# Substitutions in a nanobody against an AraC/XylS-type protein

The target is an HTH araC/xylS-type domain-containing protein from Sphingobacterium.

Target sequence: MLLQARLPLDLRDGGSFRVQRLEMARQILEQRIANPPTQKELAAEVLTSESKLRKDFKEYFSVTIHDYLTRVRMEKAKSYLLEDKMTVYEVALLTGYGHQNNFSSAFKKYYGISPGELKM

Starting nanobody, numbered sequentially along the chain: QVQLQESGGGLVQAGGSLRLSCAGSGRTSSIHLMAWFRQAPGKEREFVSSIVVDTGSTVYRDSVKGRFTIARDNAANAVYLQMNSLKPEDTAVYYCAASYLRSSDKYWGQGTQVTVSS

Co-folded model of the target and the binder:
């Protein structure tokens, strides 16, 4: 809004409705990280096409839907490991990884340290 | 390819402070992670701290938590490590590292020596 206040053109072309759909899509991903909708299902829920959702999401958030889901999963995983004292296995399941090895590899790539090392 | 250069190492008495810097040049616009590692004589290189560029999310090795702070310069692809309450066991060569989101490769600086005397 602050920088966007100099850009009333965005508000005139229906940008509010586009932003509302994109924020709804973001919230759905955040609420369903363990069992996310497919991108086709997500697009249907926010009343747009899959191709338009992918394009608009990337333009607005500067990350792909896939990379955003990874970010949310990794941030939740970090919180669970440090604050809730959960096991690596439990965190993998809660963040939607079917196998602990896949979770551990993704976590280490994302943060530079394995989840097992982080809990030590 | 990103190129990294560390600075700020030196000799300090136990309880003192140092601030390490790591400047990135070259391919910097898609860096995902910047990190500090260290290697003491006769030991394997170990993780110290990292920062996710896009979110500012940080991780610390347990033994440095509360003493070391990683931060990124908003205007540059540079990372800093503020090291407070230094102990002799912090003596090591400190390496800056960077990685890109879709790559398993890490890119390393040349290292800077930190020596903490008792």
């Amino acid at each position: 809004m602050l920088l966007q206040a100099r850009l009333p053109l965005d508000l005139r072309d229906g940008g509010s409705f586009r932003v509302q759909r994109l924020e709804m899509a973001r919230q759905i991903l955040e609420q369903r990280i363990a069992n996310p909708p497919t991108q086709k299902e997500l697009a249907a829920e926010v009343l747009t096409s899959e191709s338009k959702l992918r394009k608009d999401f990337k333009e607005y958030f500067s990350v792909t839907i896939h990379d955003y889901l990874t970010r949310v999963r990794m941030e939740k995983a970090k919180s669970y490991l440090l604050e809730d004292k959960m096991t690596v296995y439990e965190v993998a399941l809660l963040t939607g990884y079917g196998h602990q090895n896949n979770f551990s590899s993704a976590f280490k790539k994302y943060y530079g340290i394995s989840p097992g090392e982080l809990k030590m | 390819q990103v190129q990294l250069q560390e600075s700020g190492g030196g000799l300090v008495q136990a309880g003192g402070s140092l601030r390490l810097s790591c400047a990135g040049s070259g391919r910097t616009s898609s860096i995902h992670l910047m990190a500090w590692f260290r290697q003491a004589p006769g030991k394997e290189r170990e993780f110290v701290s990292s920062i996710v560029v896009d979110t500012g999310s940080t991780v610390y090795r347990d033994s440095v938590k509360g003493r070391f702070t990683i931060a990124r310069d908003n205007a540059a692809n540079a990372v800093y490590l503020q090291m407070n309450s230094l102990k002799p066991e912090d003596t090591a060569v400190y390496y800056c590292a960077a990685s890109y989101l879709r790559s398993s490769d890490k890119y390393w600086g040349q290292g800077t020596q930190v020596t903490v005397s008792s």

All structures and effects described here were computed, and none was measured in an experiment.

## CDR2 and the target's K78 and Y111

The first trial made S57F in the binder's CDR2, replacing a serine that hydrogen-bonded to the target's K78. After S57F, the binder was predicted to bind much more loosely. No reliable pose emerged, so its contacts are unknown. Phenylalanine cannot replace the hydrogen bond, and its ring may have been too bulky for the site.

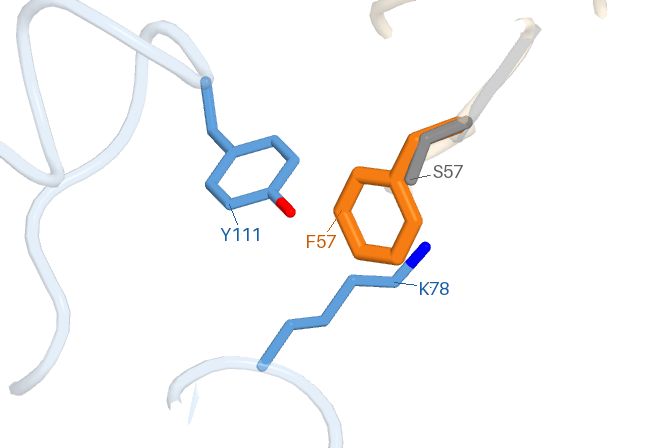
S57F laid onto the earlier pose near the target's K78 and Y111, with the old side chain gray, the new one orange and target residues blue. Dashes in these pictures mark polar contacts in a single prediction; the discussion ignores those that don't recur across predictions.

S57Y/V59I changed the same serine along with V59, which rested against the target's K78 and Y111. The pair was expected to weaken the complex greatly. Again the binder could not be placed with confidence. A ring at 57 may be unwelcome even with a hydroxyl, although V59I could have contributed.

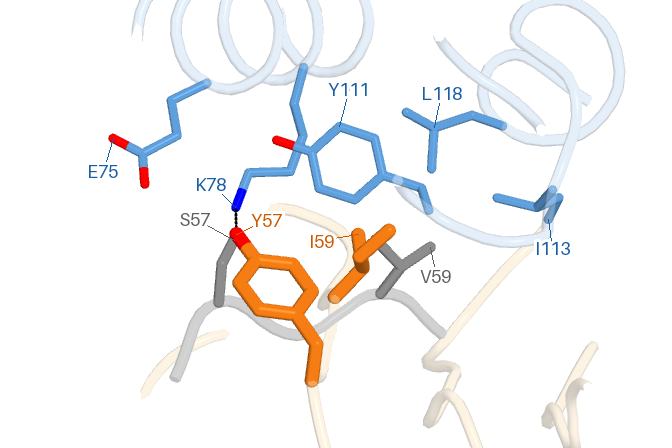
S57Y/V59I with the target's E75, K78, Y111, I113 and L118.

Next came S50R/V52I. The binder's S50 hydrogen-bonded to the backbone of the target's Y111, and V52 lay against Y110 and Y111. The change sharply decreased predicted affinity, leaving no dependable pose. Both new side chains are larger, so crowding against the tyrosines is a plausible cause.

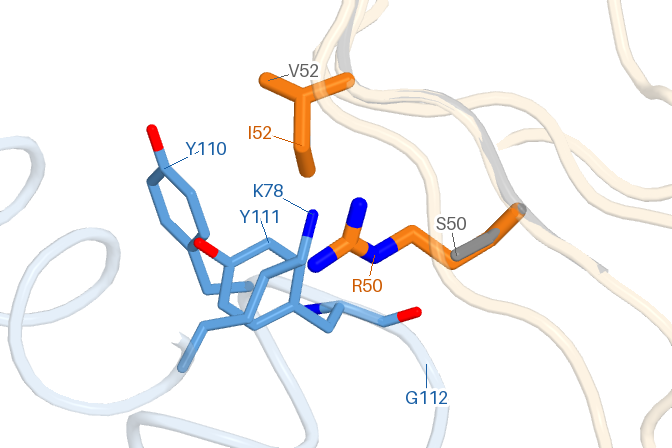
S50R/V52I laid onto the earlier pose beside the target's K78, Y110, Y111 and G112.

## CDR3 and the target's D67

R102K replaced a CDR3 arginine that formed a salt bridge with the target's D67 and a hydrogen bond with H66. Of the two, the best design so far, still the starting nanobody, was predicted to bind far better than the variant. The pose shifted, K102 found no lasting partner, and the binder's L101 lost its contact with D67. Positive charge alone was evidently not enough, perhaps because lysine lacks arginine's broad, flat end.

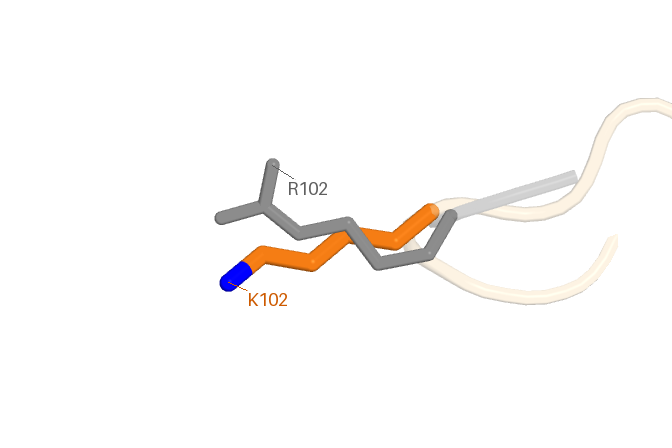
R102K with the old binder laid onto the new pose, where no target residue is close enough to be drawn.

## Around the target's Y111

L33R/V52I changed the CDR1 leucine that leaned on the target's Y111, together with the valine touching Y110 and Y111. Under this variant, the modelled interaction was strongly disfavoured. There was no trustworthy pose to inspect. Burying a charge against an aromatic patch could be costly, but the effect of L33R cannot be separated from that of V52I.

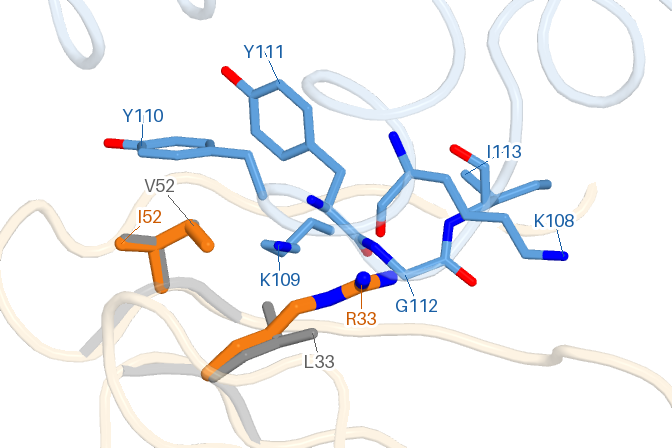
L33R/V52I laid onto the earlier pose beside the target's K108 through I113.

The next trial examined S50P/V59M, at the serine bonded to the target's Y111 backbone and the valine against K78 and Y111. Predicted binding was greatly diminished, and no convincing pose was found. Proline removes the hydroxyl and can distort a strand, while methionine needs more room than valine. Either might have been responsible.

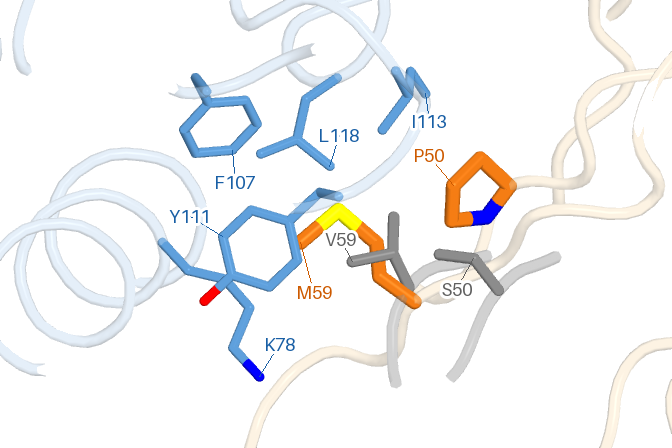
S50P/V59M with the target's K78, F107, Y111, I113 and L118.

## The target's charged residues D67 and K78

R102F returned to the arginine paired with the target's H66 and D67. After R102F, the binder was predicted to bind more tightly, and this became the best design so far. The phenylalanine settled against the target's D67 and T70, so the salt bridge proved dispensable. Arginine and phenylalanine both offer a flat surface that lysine lacks, which suggests that shape mattered more than charge here.

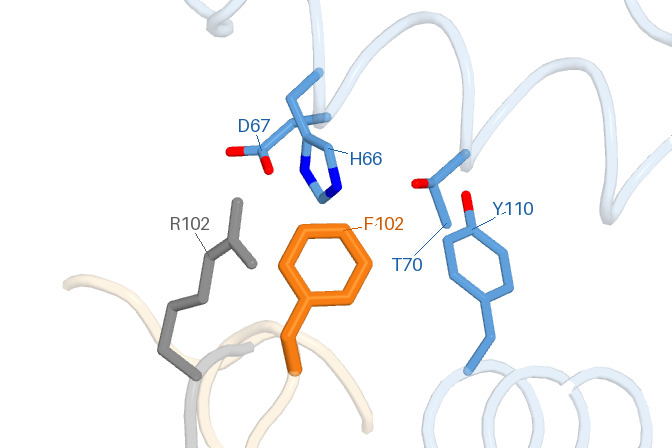
R102F with the target's H66, D67, T70 and Y110.

On that background, S57D/S104G changed the serine bonded to the target's K78 and a CDR3 serine that only grazed K109. The pair was expected to strengthen the complex, and both substitutions were carried forward. D57 formed a salt bridge with K78, and it both hydrogen-bonded to and pressed against Y111. G104 had no steady contact, and the binder's V59 lost its hold on K78.

A short acidic side chain plausibly suits the lysine better than the rings tried earlier, despite the nearby negative charge of the target's E75. The glycine may also have helped by changing how CDR3 could bend.

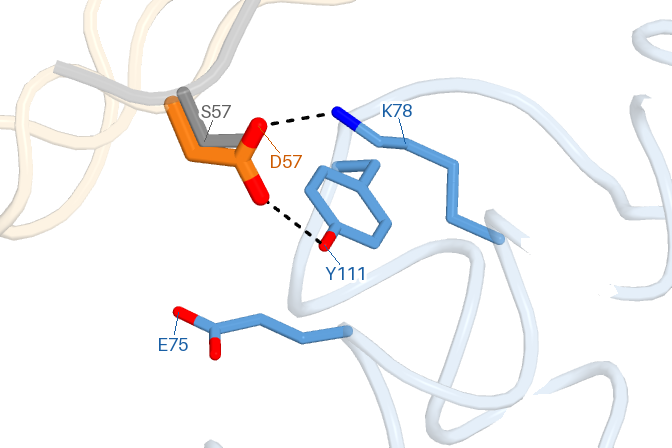
S57D with the target's E75, K78 and Y111.

## Close packing on the target's Y110 and Y111

L33G/V59I altered two binder residues that now both rested on the target's Y111. The change decreased predicted affinity. G33 no longer held any contact, whereas I59 reached the target's K78, F107, Y111, I113 and L118. Those extra contacts may have failed to repay the loss of the leucine, or they may have reflected crowding.

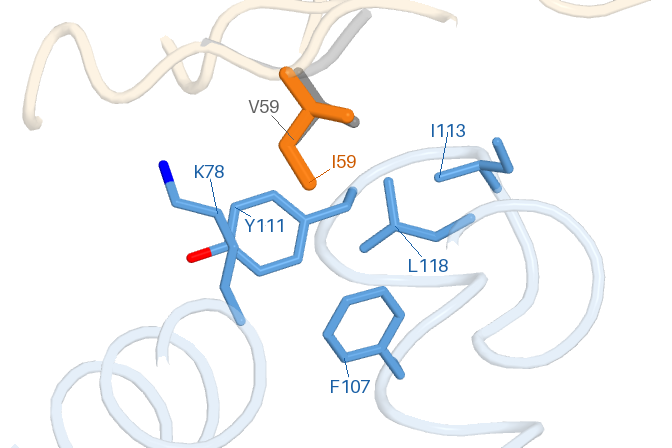
V59I with the target's K78, F107, Y111, I113 and L118.

L33M/S50T changed the same leucine and the serine bonded to the target's Y111 backbone. Between this variant and the best design so far, the latter was the better predicted binder. T50 kept the hydrogen bond and added contact with Y111, but M33 merely brushed Y110, Y111 and G112. Flexible methionine may have filled the space less snugly than leucine, though a cost from threonine's extra methyl group cannot be excluded.

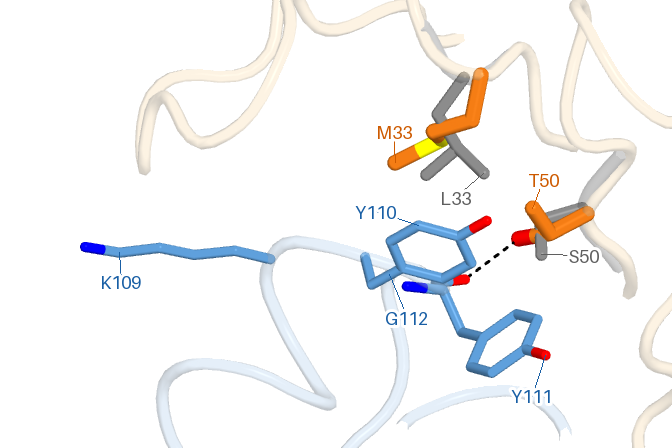
L33M/S50T with the target's K109, Y110, Y111 and G112.

V52A/T55S trimmed the binder's valine against the target's Y110 and Y111 and its threonine against R71. Under this variant, the interaction was predicted to be heavily disfavoured. A52 lost steady contact with the tyrosines, and S55 only skimmed the target's E75. Removing carbon from both side chains probably left gaps in the packing.

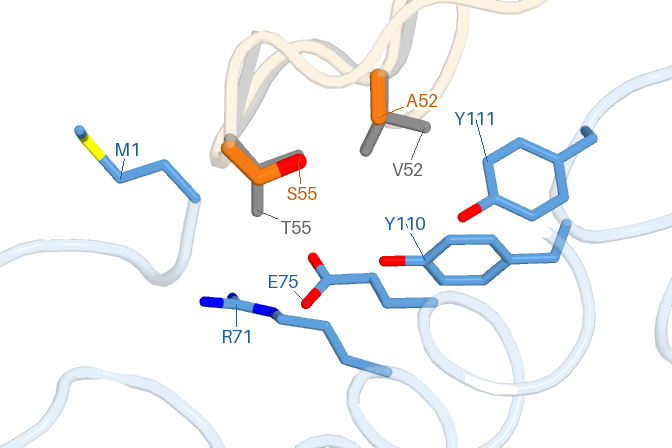
V52A/T55S with the target's M1, R71, E75, Y110 and Y111.

S50R was then examined alone, again replacing the serine bonded to the target's Y111 backbone. Computed binding was severely diminished, with no credible pose. Arginine at 50 therefore needed no help from V52I to disrupt this design, probably because a long charged chain cannot fit where serine meets the backbone.

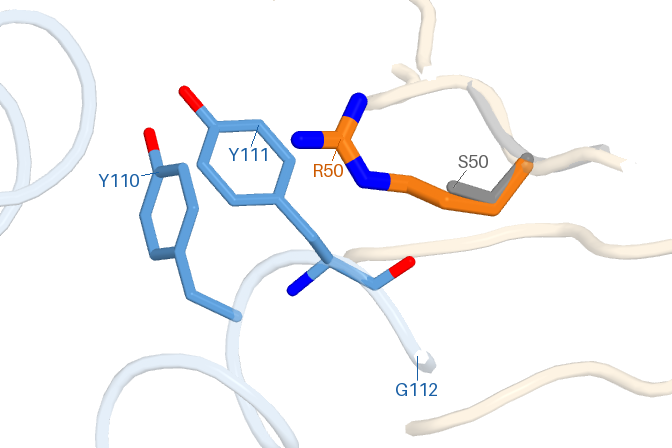
S50R laid onto the earlier pose beside the target's Y110, Y111 and G112.

## CDR3 and the target's K108 to G112

L101G/K106Y replaced a binder leucine that by now scarcely touched the target's D67 and a lysine with no steady target contact. After these substitutions, the binder was expected to bind more tightly, making this the best design so far. G101 held no contact, and Y106 only brushed the target's K108 and G112. Elsewhere, the binder's L33 and F102 both gained contact with the target's Y110. The benefit may thus have been indirect, with a reshaped CDR3 seating other residues better.

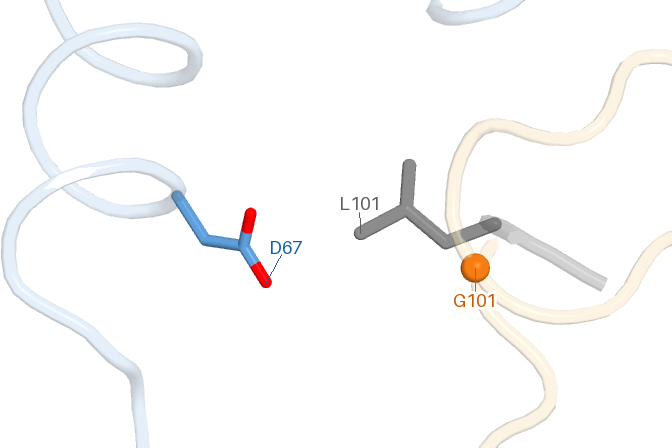
L101G with the target's D67.

S103P/G104Y changed two CDR3 residues that each lay lightly against the target's K109. The pair was expected to weaken the complex. Y104 did pack against K109, but P103 made no lasting contact, and the binder's F102 came away from D67, T70 and Y110. Adding proline and removing glycine both restrict a backbone, which may have pulled the phenylalanine out of place.

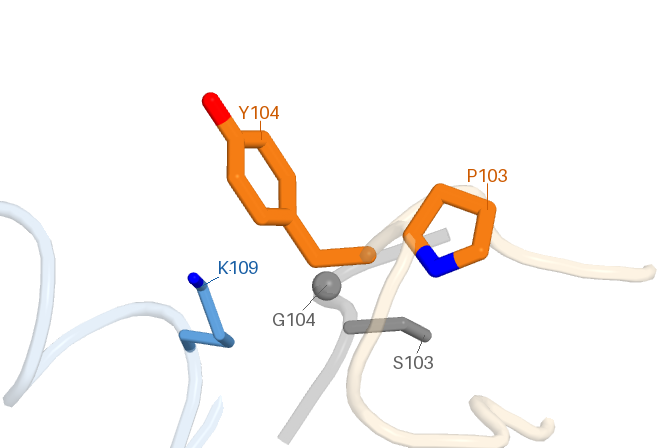
S103P/G104Y with the target's K109.

## The edges of the site, at the target's K78 and G112

T58V changed a CDR2 residue whose backbone hydrogen-bonded to the target's K78. The substitution did not appreciably alter predicted affinity and was not kept. V58 made the same bond, which needs no side-chain hydroxyl.

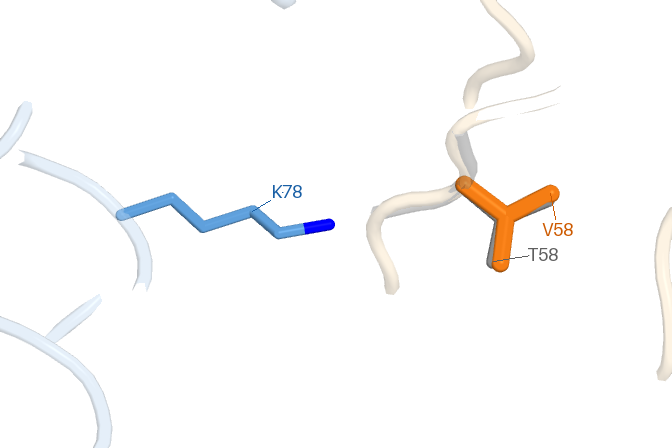
T58V with the target's K78.

Y106V replaced the binder's tyrosine that lightly touched the target's K108 and G112. The best design so far was predicted to bind better than this variant. V106 had no steady contact, the binder's L33 lost the target's Y110, and its framework residue D62 lost the target's M120. The tyrosine therefore seemed to matter more than its slight contacts implied, perhaps by helping to set the binder's angle.

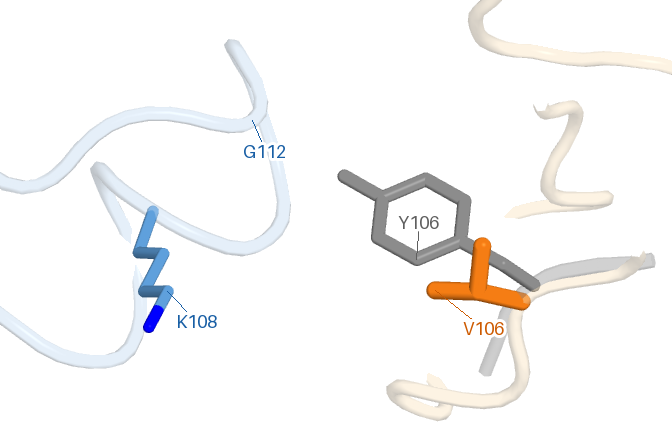
Y106V with the target's K108 and G112.

## The target's Y111 patch and K78

L33W/S50I changed the leucine now lying on the target's Y110 and Y111 and the serine bonded to the Y111 backbone. Under this variant, the modelled interaction was strongly disfavoured. W33 hydrogen-bonded to the backbone of the target's K109 and touched Y111 and G112, while I50 met Y111 and I113 without the serine's bond. The binder's Y106 gained packing and a backbone hydrogen bond at the target's G112.

However, three binder residues lost packing against the target: F47 on G112, D57 on Y111 and F102 on D67. The added bulk probably pushed established contacts apart.

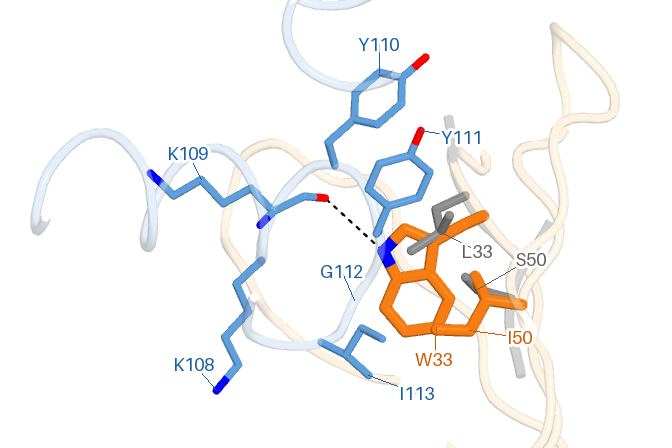
L33W/S50I with the target's K108 through I113.

T58A was examined at the threonine whose backbone bonded to the target's K78. Predicted binding was essentially unaffected, and the threonine stayed. A58 preserved the bond, as valine had, suggesting that the side chain contributed little.

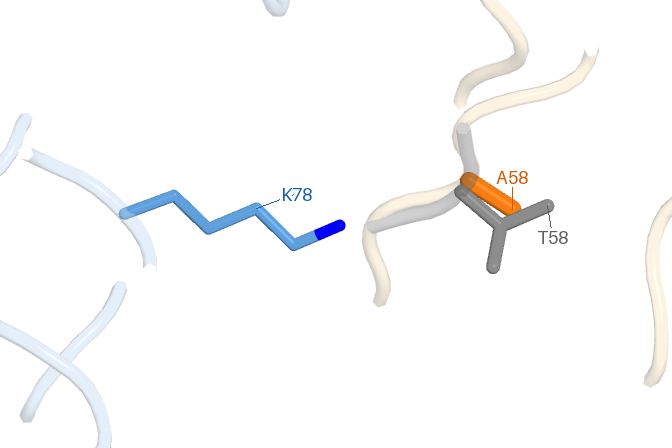
T58A with the target's K78.

## What this target wants from a binder

The best design overall carried S57D/L101G/R102F/S104G/K106Y. It had a confidently modelled interface and was predicted to bind far better than the starting nanobody.

Final sequence: QVQLQESGGGLVQAGGSLRLSCAGSGRTSSIHLMAWFRQAPGKEREFVSSIVVDTGDTVYRDSVKGRFTIARDNAANAVYLQMNSLKPEDTAVYYCAASYGFSGDYYWGQGTQVTVSS

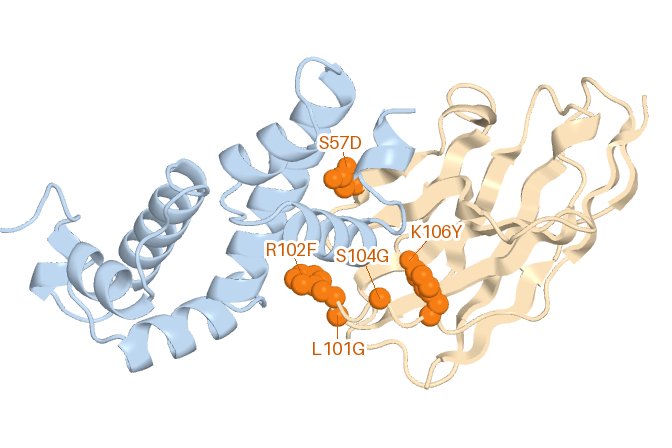
The final complex, with the target pale blue, the binder pale orange and side chains that differ from the start shown as orange spheres.

The predictions favour a close fit around the target's Y110 and Y111. That means leucine at binder position 33, valine at 52 and 59, and a small serine at 50 to bond with the target's backbone. Every variant that changed these residues fared worse, although most contained two substitutions. The binder's T55 against the target's R71 was changed only alongside V52. Its H32 on the target's Y110 and F47 on G112 and I113 also carried the interface but went untested.

Around that core, the models favour a short acidic residue at binder position 57 for the target's K78, and a flat ring at 102 against D67, T70 and Y110. They also favour tyrosine at 106 and are compatible with glycines at 101 and 104, whose separate effects are unknown. Position 58 worked through its backbone and accepted threonine, valine or alanine.

The predictions argue against rings at 57, arginine at 50, lysine at 102, enlarging or hollowing out the core, and stiffening CDR3 beside F102. New contacts deserve particular caution when they come at the expense of existing ones.